Substitutions in a minibinder against a Streptomyces recombinase-domain protein

A helical leucine, with arginines close by, marks the site that a 65-residue minibinder is modelled to cover on a Streptomyces resolvase/invertase-type recombinase catalytic domain-containing protein. All structures here are predicted, and the changes in binding are computed from them rather than measured.

Target sequence: MTTPPPLAFIYDRNVIQSTQHLDMRLTGCRNYADRHGWVVADQWIDLGDDALEEARPRFGALLEIMRREAPFRPVICLVHNWSRLAHDGGLRSALQTRVALAGGYCATTFDESDERSHAVLVGRGDA

Starting binder: MAIVFSERQRERLDEQLRRLWEAFDADDPAGRRLLRAVVEELKQVGDPAFEPYLEPFQERLAKKQ

The two are predicted to dock like this:
Amino acid sequence: MTTPPPLAFIYDRNVIQSTQHLDMRLTGCRNYADRHGWVVADQWIDLGDDALEEARPRFGALLEIMRREAPFRPVICLVHNWSRLAHDGGLRSALQTRVALAGGYCATTFDESDERSHAVLVGRGDA
Amino acid sequence: MAIVFSERQRERLDEQLRRLWEAFDADDPAGRRLLRAVVEELKQVGDPAFEPYLEPFQERLAKKQ
Repeated sequence: MTTPPPLAFIYDRNVIQSTQHLDMRLTGCRNYADRHGWVVADQWIDLGDDALEEARPRFGALLEIMRREAPFRPVICLVHNWSRLAHDGGLRSALQTRVALAGGYCATTFDESDERSHAVLVGRGDA
Repeated sequence: MAIVFSERQRERLDEQLRRLWEAFDADDPAGRRLLRAVVEELKQVGDPAFEPYLEPFQERLAKKQ
């Protein structure tokens, strides 16, 4: 009896209207998940004003599904880089906390994650 | 089915909640609403290890009143 493979929930936000960079980032996330043997559940994208604040409705929808899956398999919020969660450190911290409370963790396509207690130091900000 | 956190997950959450406290700007309405979401989710989880965070976060949310 084996645990199902990790389930990746791809998240992005796009305040500016250019879709070319968004498409590139989403493709990168799918390739990253494939390389790690993660099953991609879907992608959730907050656009415009929704990408900035409280109104992150797509992120909220992502969390709802993540909570349902977390008892059965590893669940991962996969973003291209940390700024896809938020530019602001406080907002980013809050979103990472919400993912953790849903039973999962956040990861980037640059081999960074907050799965462990020191994950916030990825990128060696202390040095 | 409810989430049961491992000891490692609790350690991670403790660090994340501490970092959120330090980074939070009470004057930002968006940040306040996001912190409110965190508080509600903490209550739903119901893990005793995180009870000490509830009152300080709630007090910070109430400060503008």

At the outset, binder F5, L13 and L42 gather around that leucine, target L101, and the binder's first two helices lie along target L91 to L101. Each design is made from and compared with the parent sequence, meaning the best binder so far.

The first design is L17T/R19M, in helix 1, where L17 rests against target T97 and R19 has no lasting contact. The pair is notable because it is predicted to impair binding severely. No reliable pose emerges. Threonine may be too short and polar to replace the leucine, although a role for R19M cannot be excluded.

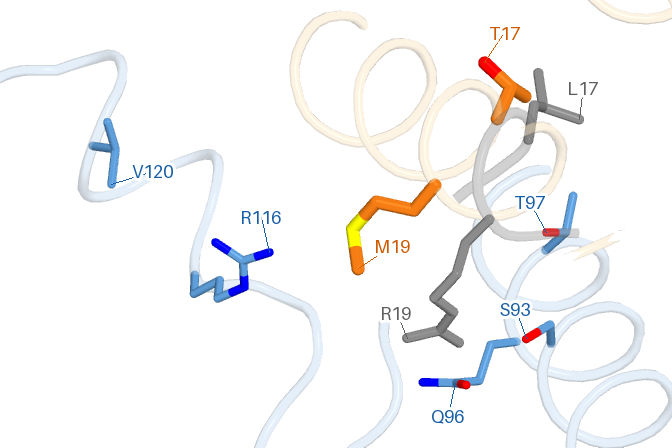
L17T/R19M near target S93, Q96, T97, R116 and V120, with old side chains in gray, new ones in orange and target residues in blue. Each close-up shows one of several predicted models, with close polar atoms joined by dashes; the text goes by what most predictions agree on, which may be fewer bonds.

L13A/E41D shortens L13, which touches target A100 and L101 from helix 1, and E41, which forms salt bridges with target R67 and R98 from helix 2. Computationally, this binder compares favorably with the parent sequence and replaces it. A13 still meets A100, while D41 keeps both bridges and touches L101. Binder Q16 gains packing against target T97 and A100 and a backbone hydrogen bond with T97, though I3 and E15 lose contacts. Shorter side chains may let the helices settle closer, but neither substitution can be credited alone.

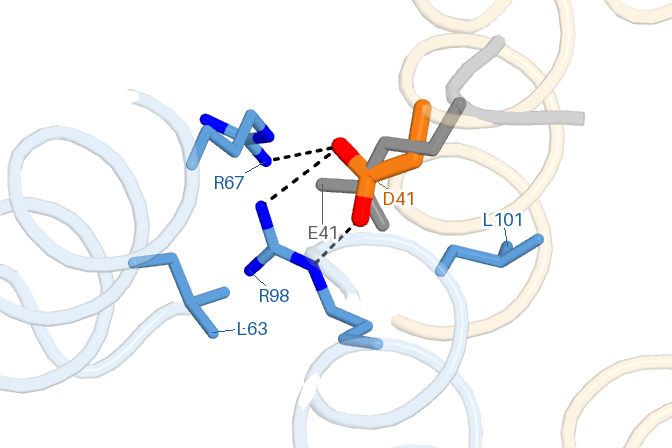
E41D with target L63, R67, R98 and L101.

G31H adds a side chain in helix 2, where glycine only grazes target L91. The predicted binding call is an improvement, and G31H is carried forward. The histidine hydrogen-bonds to target D88 and lies against D88, G90 and L91, while binder L20 gains a backbone hydrogen bond with target S93. The imidazole probably fills vacant space while giving the carboxylate a polar partner.

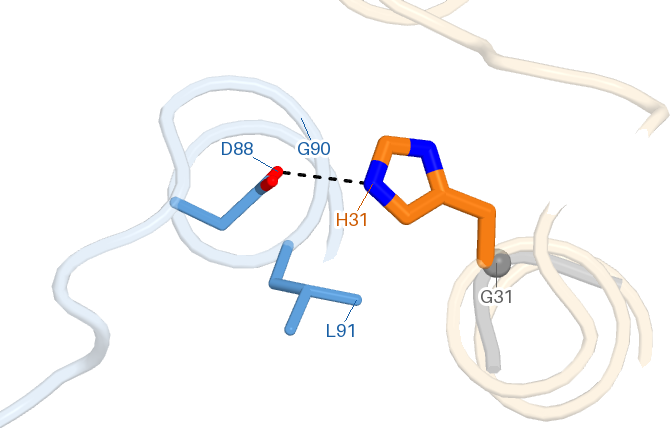
G31H with target D88, G90 and L91.

H31W/L34K replaces that D88-bonded histidine together with L34, which sits among target E54, L91, A94 and L95. The design merits attention for a large predicted loss of binding. The binder can no longer be placed with confidence. A charge in the mostly nonpolar space around position 34 is a plausible cost, as is the bulk of tryptophan at 31.

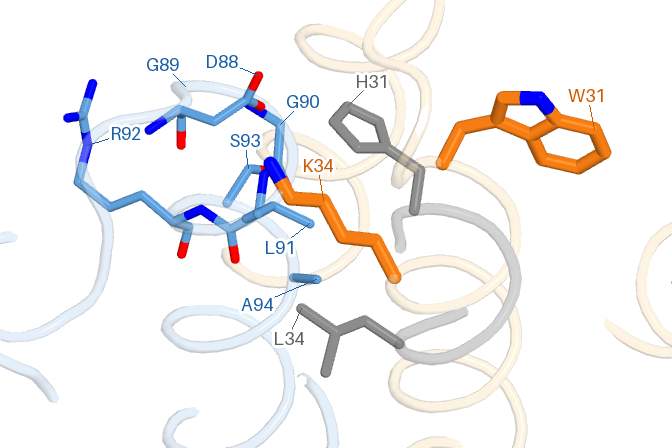
H31W/L34K laid onto the earlier design's pose, with target D88 through A94.

H31Y/L42F again replaces the partner of target D88, and also changes L42, which meets target L101 from helix 2. In the computation, this binder falls far behind the parent sequence. Its pose is too uncertain to assign contacts. Both replacements are larger aromatics and may crowd their sites, but their effects cannot be separated.

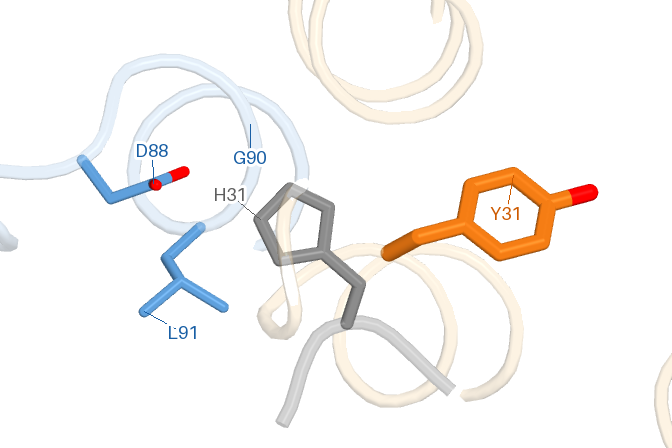
H31Y laid onto the earlier design's pose, with target D88, G90 and L91.

V38M/D41W alters helix 2, where V38 touches target A94 and T97 and D41 bridges target R67 and R98. Predicted binding is greatly weakened, and no dependable pose is found. Tryptophan cannot make the salt bridges, a likely penalty, and the longer methionine may also fit poorly.

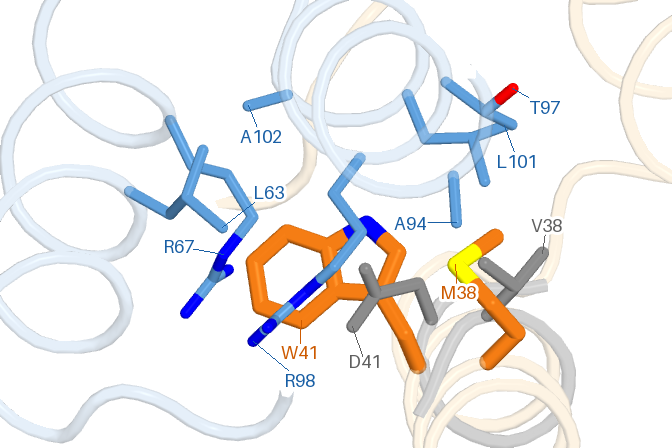
V38M/D41W with target R67, A94, T97, R98 and L101.

L20N puts an amide in helix 1, where leucine contacts target S93, A94 and T97. The substitution is of interest because it is not expected to move binding. N20 retains the A94 contact and the backbone hydrogen bond with S93, while binder Q16 loses its hydrogen bond to target D114. A large hydrophobic side chain seems dispensable here. The parent sequence keeps L20.

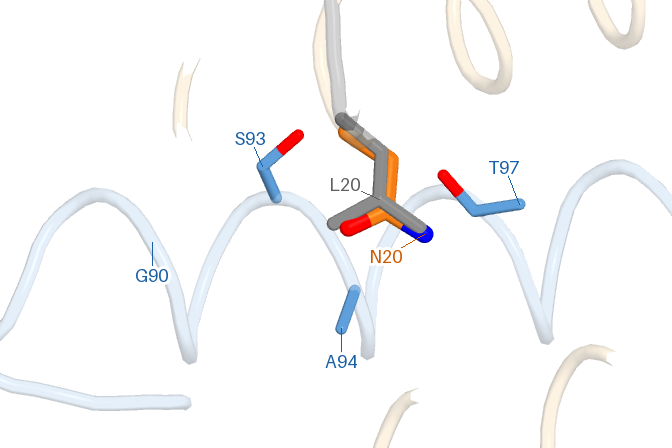
L20N with target G90, S93, A94 and T97.

Q9N/A30H changes Q9 in helix 1, which hydrogen-bonds to the backbone of target G103, and A30 in helix 2, which touches target E54 and L91. Computationally, this binder performs comparably to the parent sequence and is not adopted. The shorter N9 scarcely reaches G103, and H30 keeps only L91. The lost contacts may be worth little, unless the two substitutions offset each other.

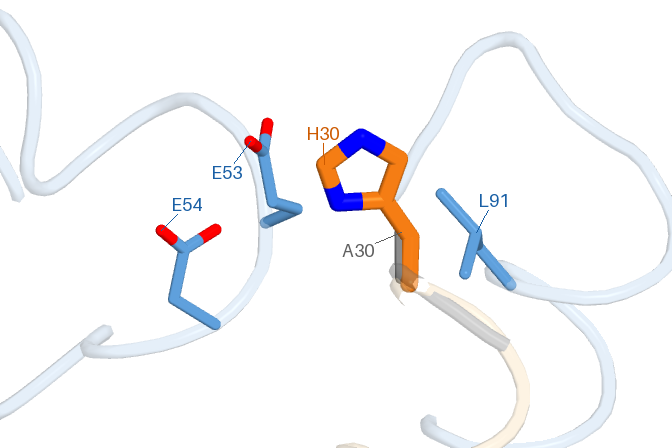
A30H with target E53, E54 and L91.

R33Q removes the helix 2 charge that pairs with target E54. The predicted binding call is unchanged, and R33 stays. Glutamine still leans on E54 without the salt bridge. That bridge apparently adds little, as is common where water competes for charged groups.

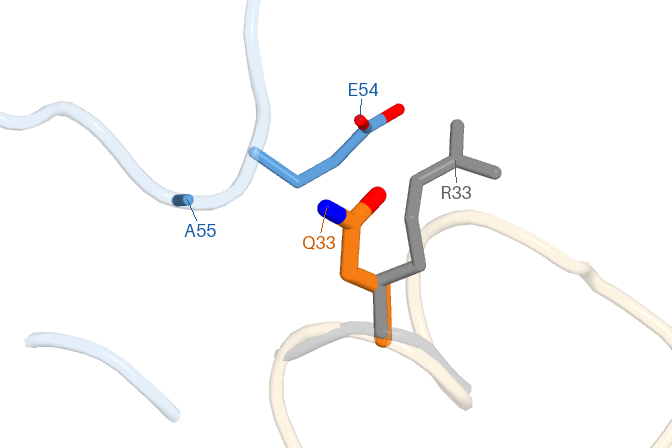
R33Q with target E54 and A55.

A13W places an indole where alanine touches target A100. It is instructive because it is predicted to impair binding greatly. The binder shifts, with W13 meeting target L101 and L121 and hydrogen-bonding to the L121 backbone. Binder R8 and R12 reach target V120, but I3 leaves target R67 and A102, and F5 leaves L101. The ring probably has no room in the original arrangement, and the new contacts do not appear to compensate.

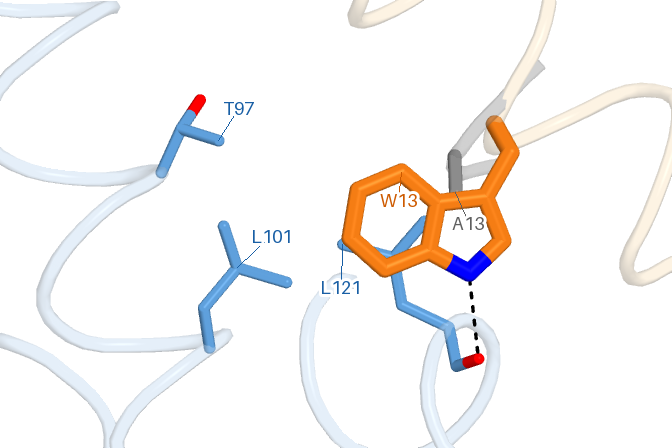
A13W with target T97, L101 and L121, the old binder laid onto the new pose.

L20N/L42I revisits the leucine beside target S93, A94 and T97 and changes the one against target L101. Modelled binding is comparable to that of the parent sequence, which is retained. I42 maintains the L101 contact, and N20 behaves as before. Since L20N alone is neutral, isoleucine appears an adequate substitute at 42, presumably because it matches leucine in size and hydrophobicity.

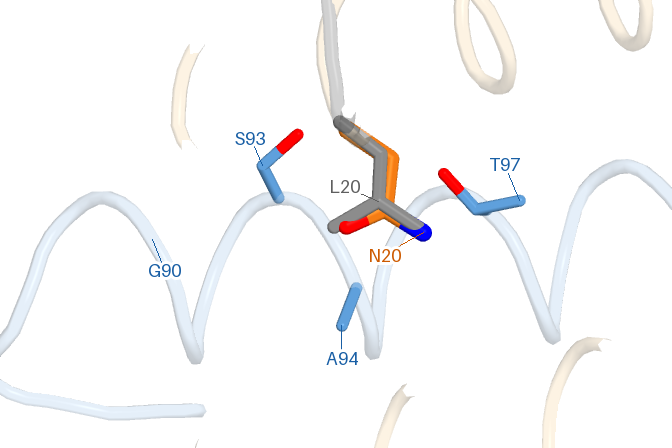
L20N beside target G90, S93, A94 and T97.

F5Y/A37R modifies F5, which reaches target L101 from the N-terminal loop, and A37, which touches target R98 from helix 2. The prediction is for essentially unchanged binding, and neither is kept. Y5 adds a hydrogen bond to the L101 backbone, and R37 lies against R98 despite their like charges. Binder V38 and D41 lose their packing with target T97 and L101, respectively, so gains and losses may cancel.

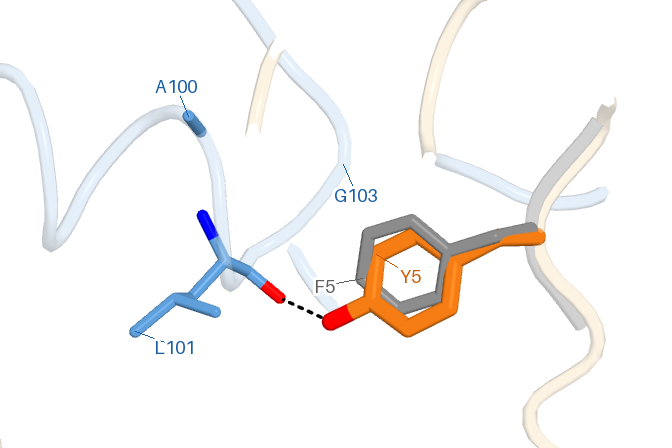
F5Y with target A100, L101 and G103.

L17K/A23Q changes helix 1, where L17 now contacts target T97 and L101 and A23 merely brushes target G90 and S93. The pair stands out for a steep predicted drop in binding. Q23 hydrogen-bonds to S93 and the G90 backbone, but K17 hardly meets T97, and binder Q16 and L20 lose contacts. Loss of nonpolar packing at 17 is the likelier cause, in line with the design containing L17T.

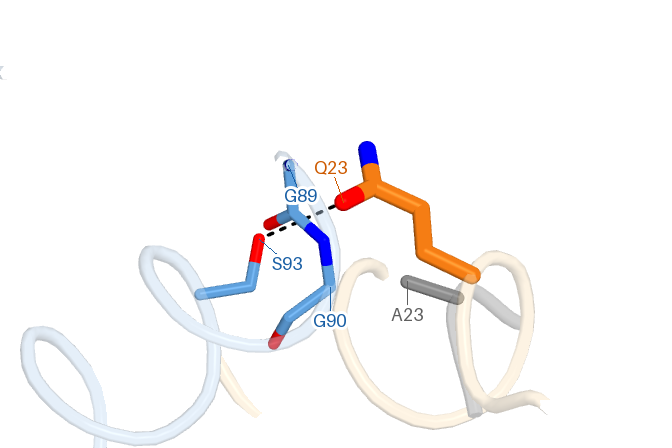
A23Q with target G89, G90 and S93.

D41Y replaces only the aspartate that bridges target R67 and R98 and touches L101. Computationally, this binder compares very unfavorably with the parent sequence, and no trustworthy pose results. Together with the design containing D41W, this suggests that the arginines favor a compact acid, although lost charge and added bulk cannot be told apart.

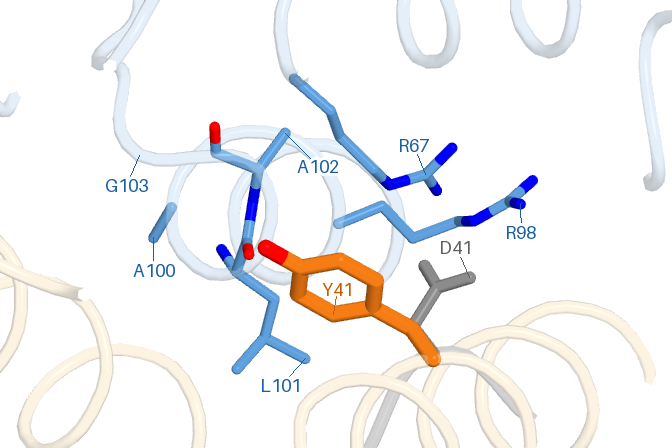
D41Y laid onto the earlier design's pose, with target R67, R98 and L101.

L42Y exchanges the leucine against target L101 for a phenol. The computed binding call is much weaker. Y42 makes only glancing contact with L101, and a new hydrogen bond from binder Q44 to target R67 does not rescue the design. With isoleucine tolerated and the phenylalanine-containing design also poor, the position seems to suit an aliphatic shape better than a ring.

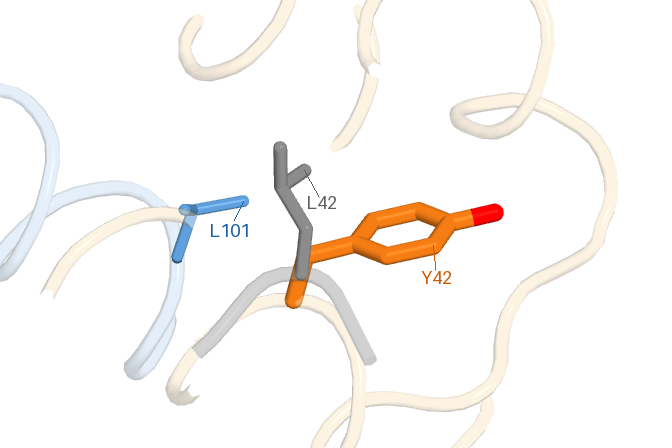
L42Y with target L101.

R12K/L17Y replaces two helix 1 residues. R12 hydrogen-bonds to the backbones of target G104 and E115 and lies against Y105 and E115, while L17 touches target T97 and L101. The design deserves mention because it is expected to impair binding heavily. The binder moves toward the target's C-terminal stretch, where K12 meets V120, D126 and A127 and Y17 meets L121, and binder F5 abandons L101. Either the missing guanidinium or the larger ring could unseat the original pose.

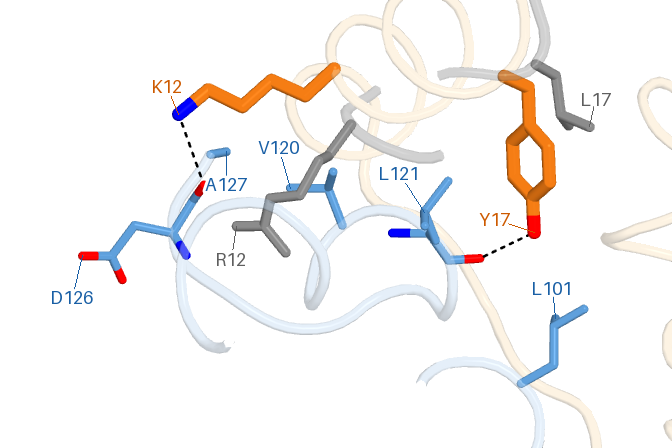
R12K/L17Y with target L101, V120, L121, D126 and A127, the old binder laid onto the new pose.

R8K/L17H changes R8, which sits in helix 1 against the like-charged target R116, and again the leucine at target T97 and L101. As modelled, this binder binds far less well than the parent sequence. K8 has no stable contact, H17 only skims T97, and binder A13, L20 and V38 lose interactions with the target helix. Position 17 is the common factor in several large losses, which implicates the leucine even though it is never changed alone.

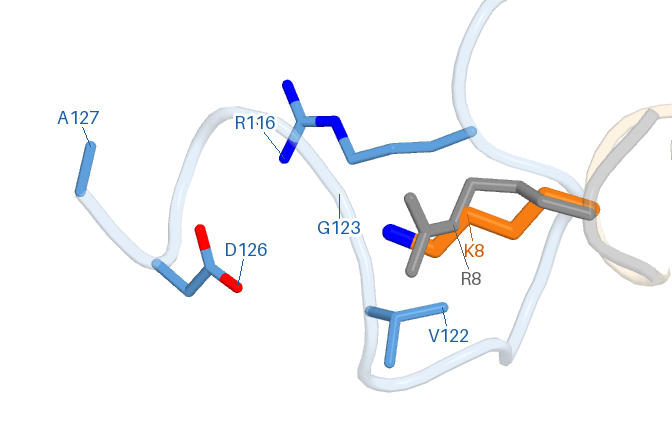
R8K with target R116, V122, G123, D126 and A127.

E15G/A37I removes a helix 1 side chain that only grazes target S117 and enlarges the alanine beside target R98. Predicted binding is improved, and both substitutions are kept. I37 contacts target A55 as well as R98, G15 remains marginal, and binder Q9 gains packing against target G103, while V38 and D41 lose theirs against T97 and L101. The wider nonpolar reach of isoleucine is a plausible reason, but E15G may contribute.

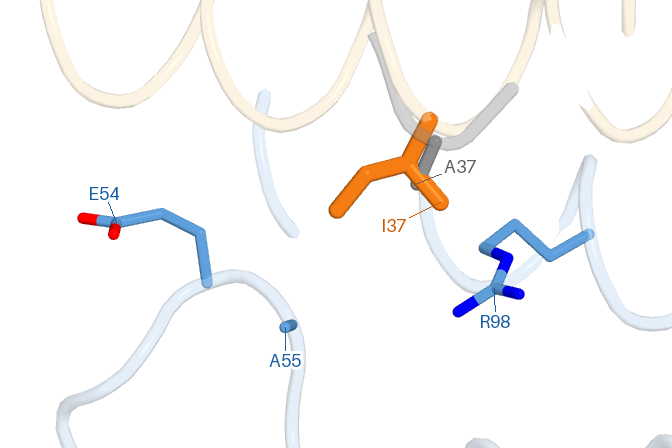
A37I with target E54, A55 and R98.

The best design overall is therefore L13A/E15G/G31H/A37I/E41D. Its interface is confidently modelled, and it is predicted to bind far better than the starting binder.

Final binder: MAIVFSERQRERADGQLRRLWEAFDADDPAHRRLLRIVVEDLKQVGDPAFEPYLEPFQERLAKKQ

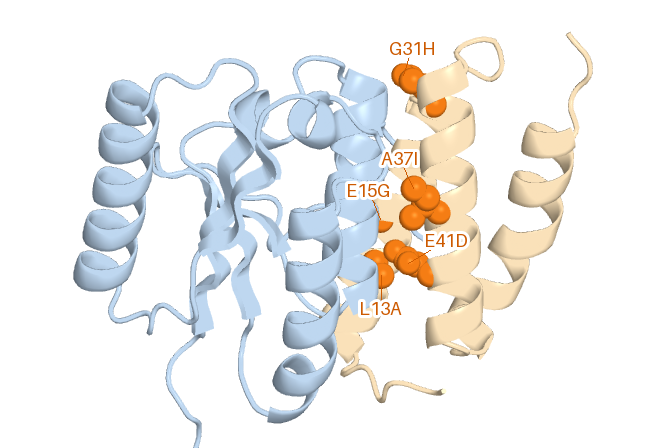
The final complex, with the target in pale blue, the binder in pale orange and side chains that differ from the start as orange spheres.

Against this target, the predictions favor close aliphatic packing along the helix from target L91 to L101. On the binder, that means a small residue at 13 against A100, leucine at 17 against T97, leucine at 34 among L91, A94 and L95, and leucine or isoleucine at 42 against L101. They also favor histidine at 31 for target D88, an acid at 41 for target R67 and R98, and possibly isoleucine at 37 for target A55 and R98. The evidence for 17, 34 and 37, and for choosing A13 and D41 over the starting residues, comes only from paired substitutions. Binder positions 5, 9, 20, 30 and 33 tolerate the replacements tried. The predictions disfavor large aromatics at 13, 41 and 42 and, less certainly, tryptophan or tyrosine at 31, lysine at 34, and polar, charged or aromatic residues at 17.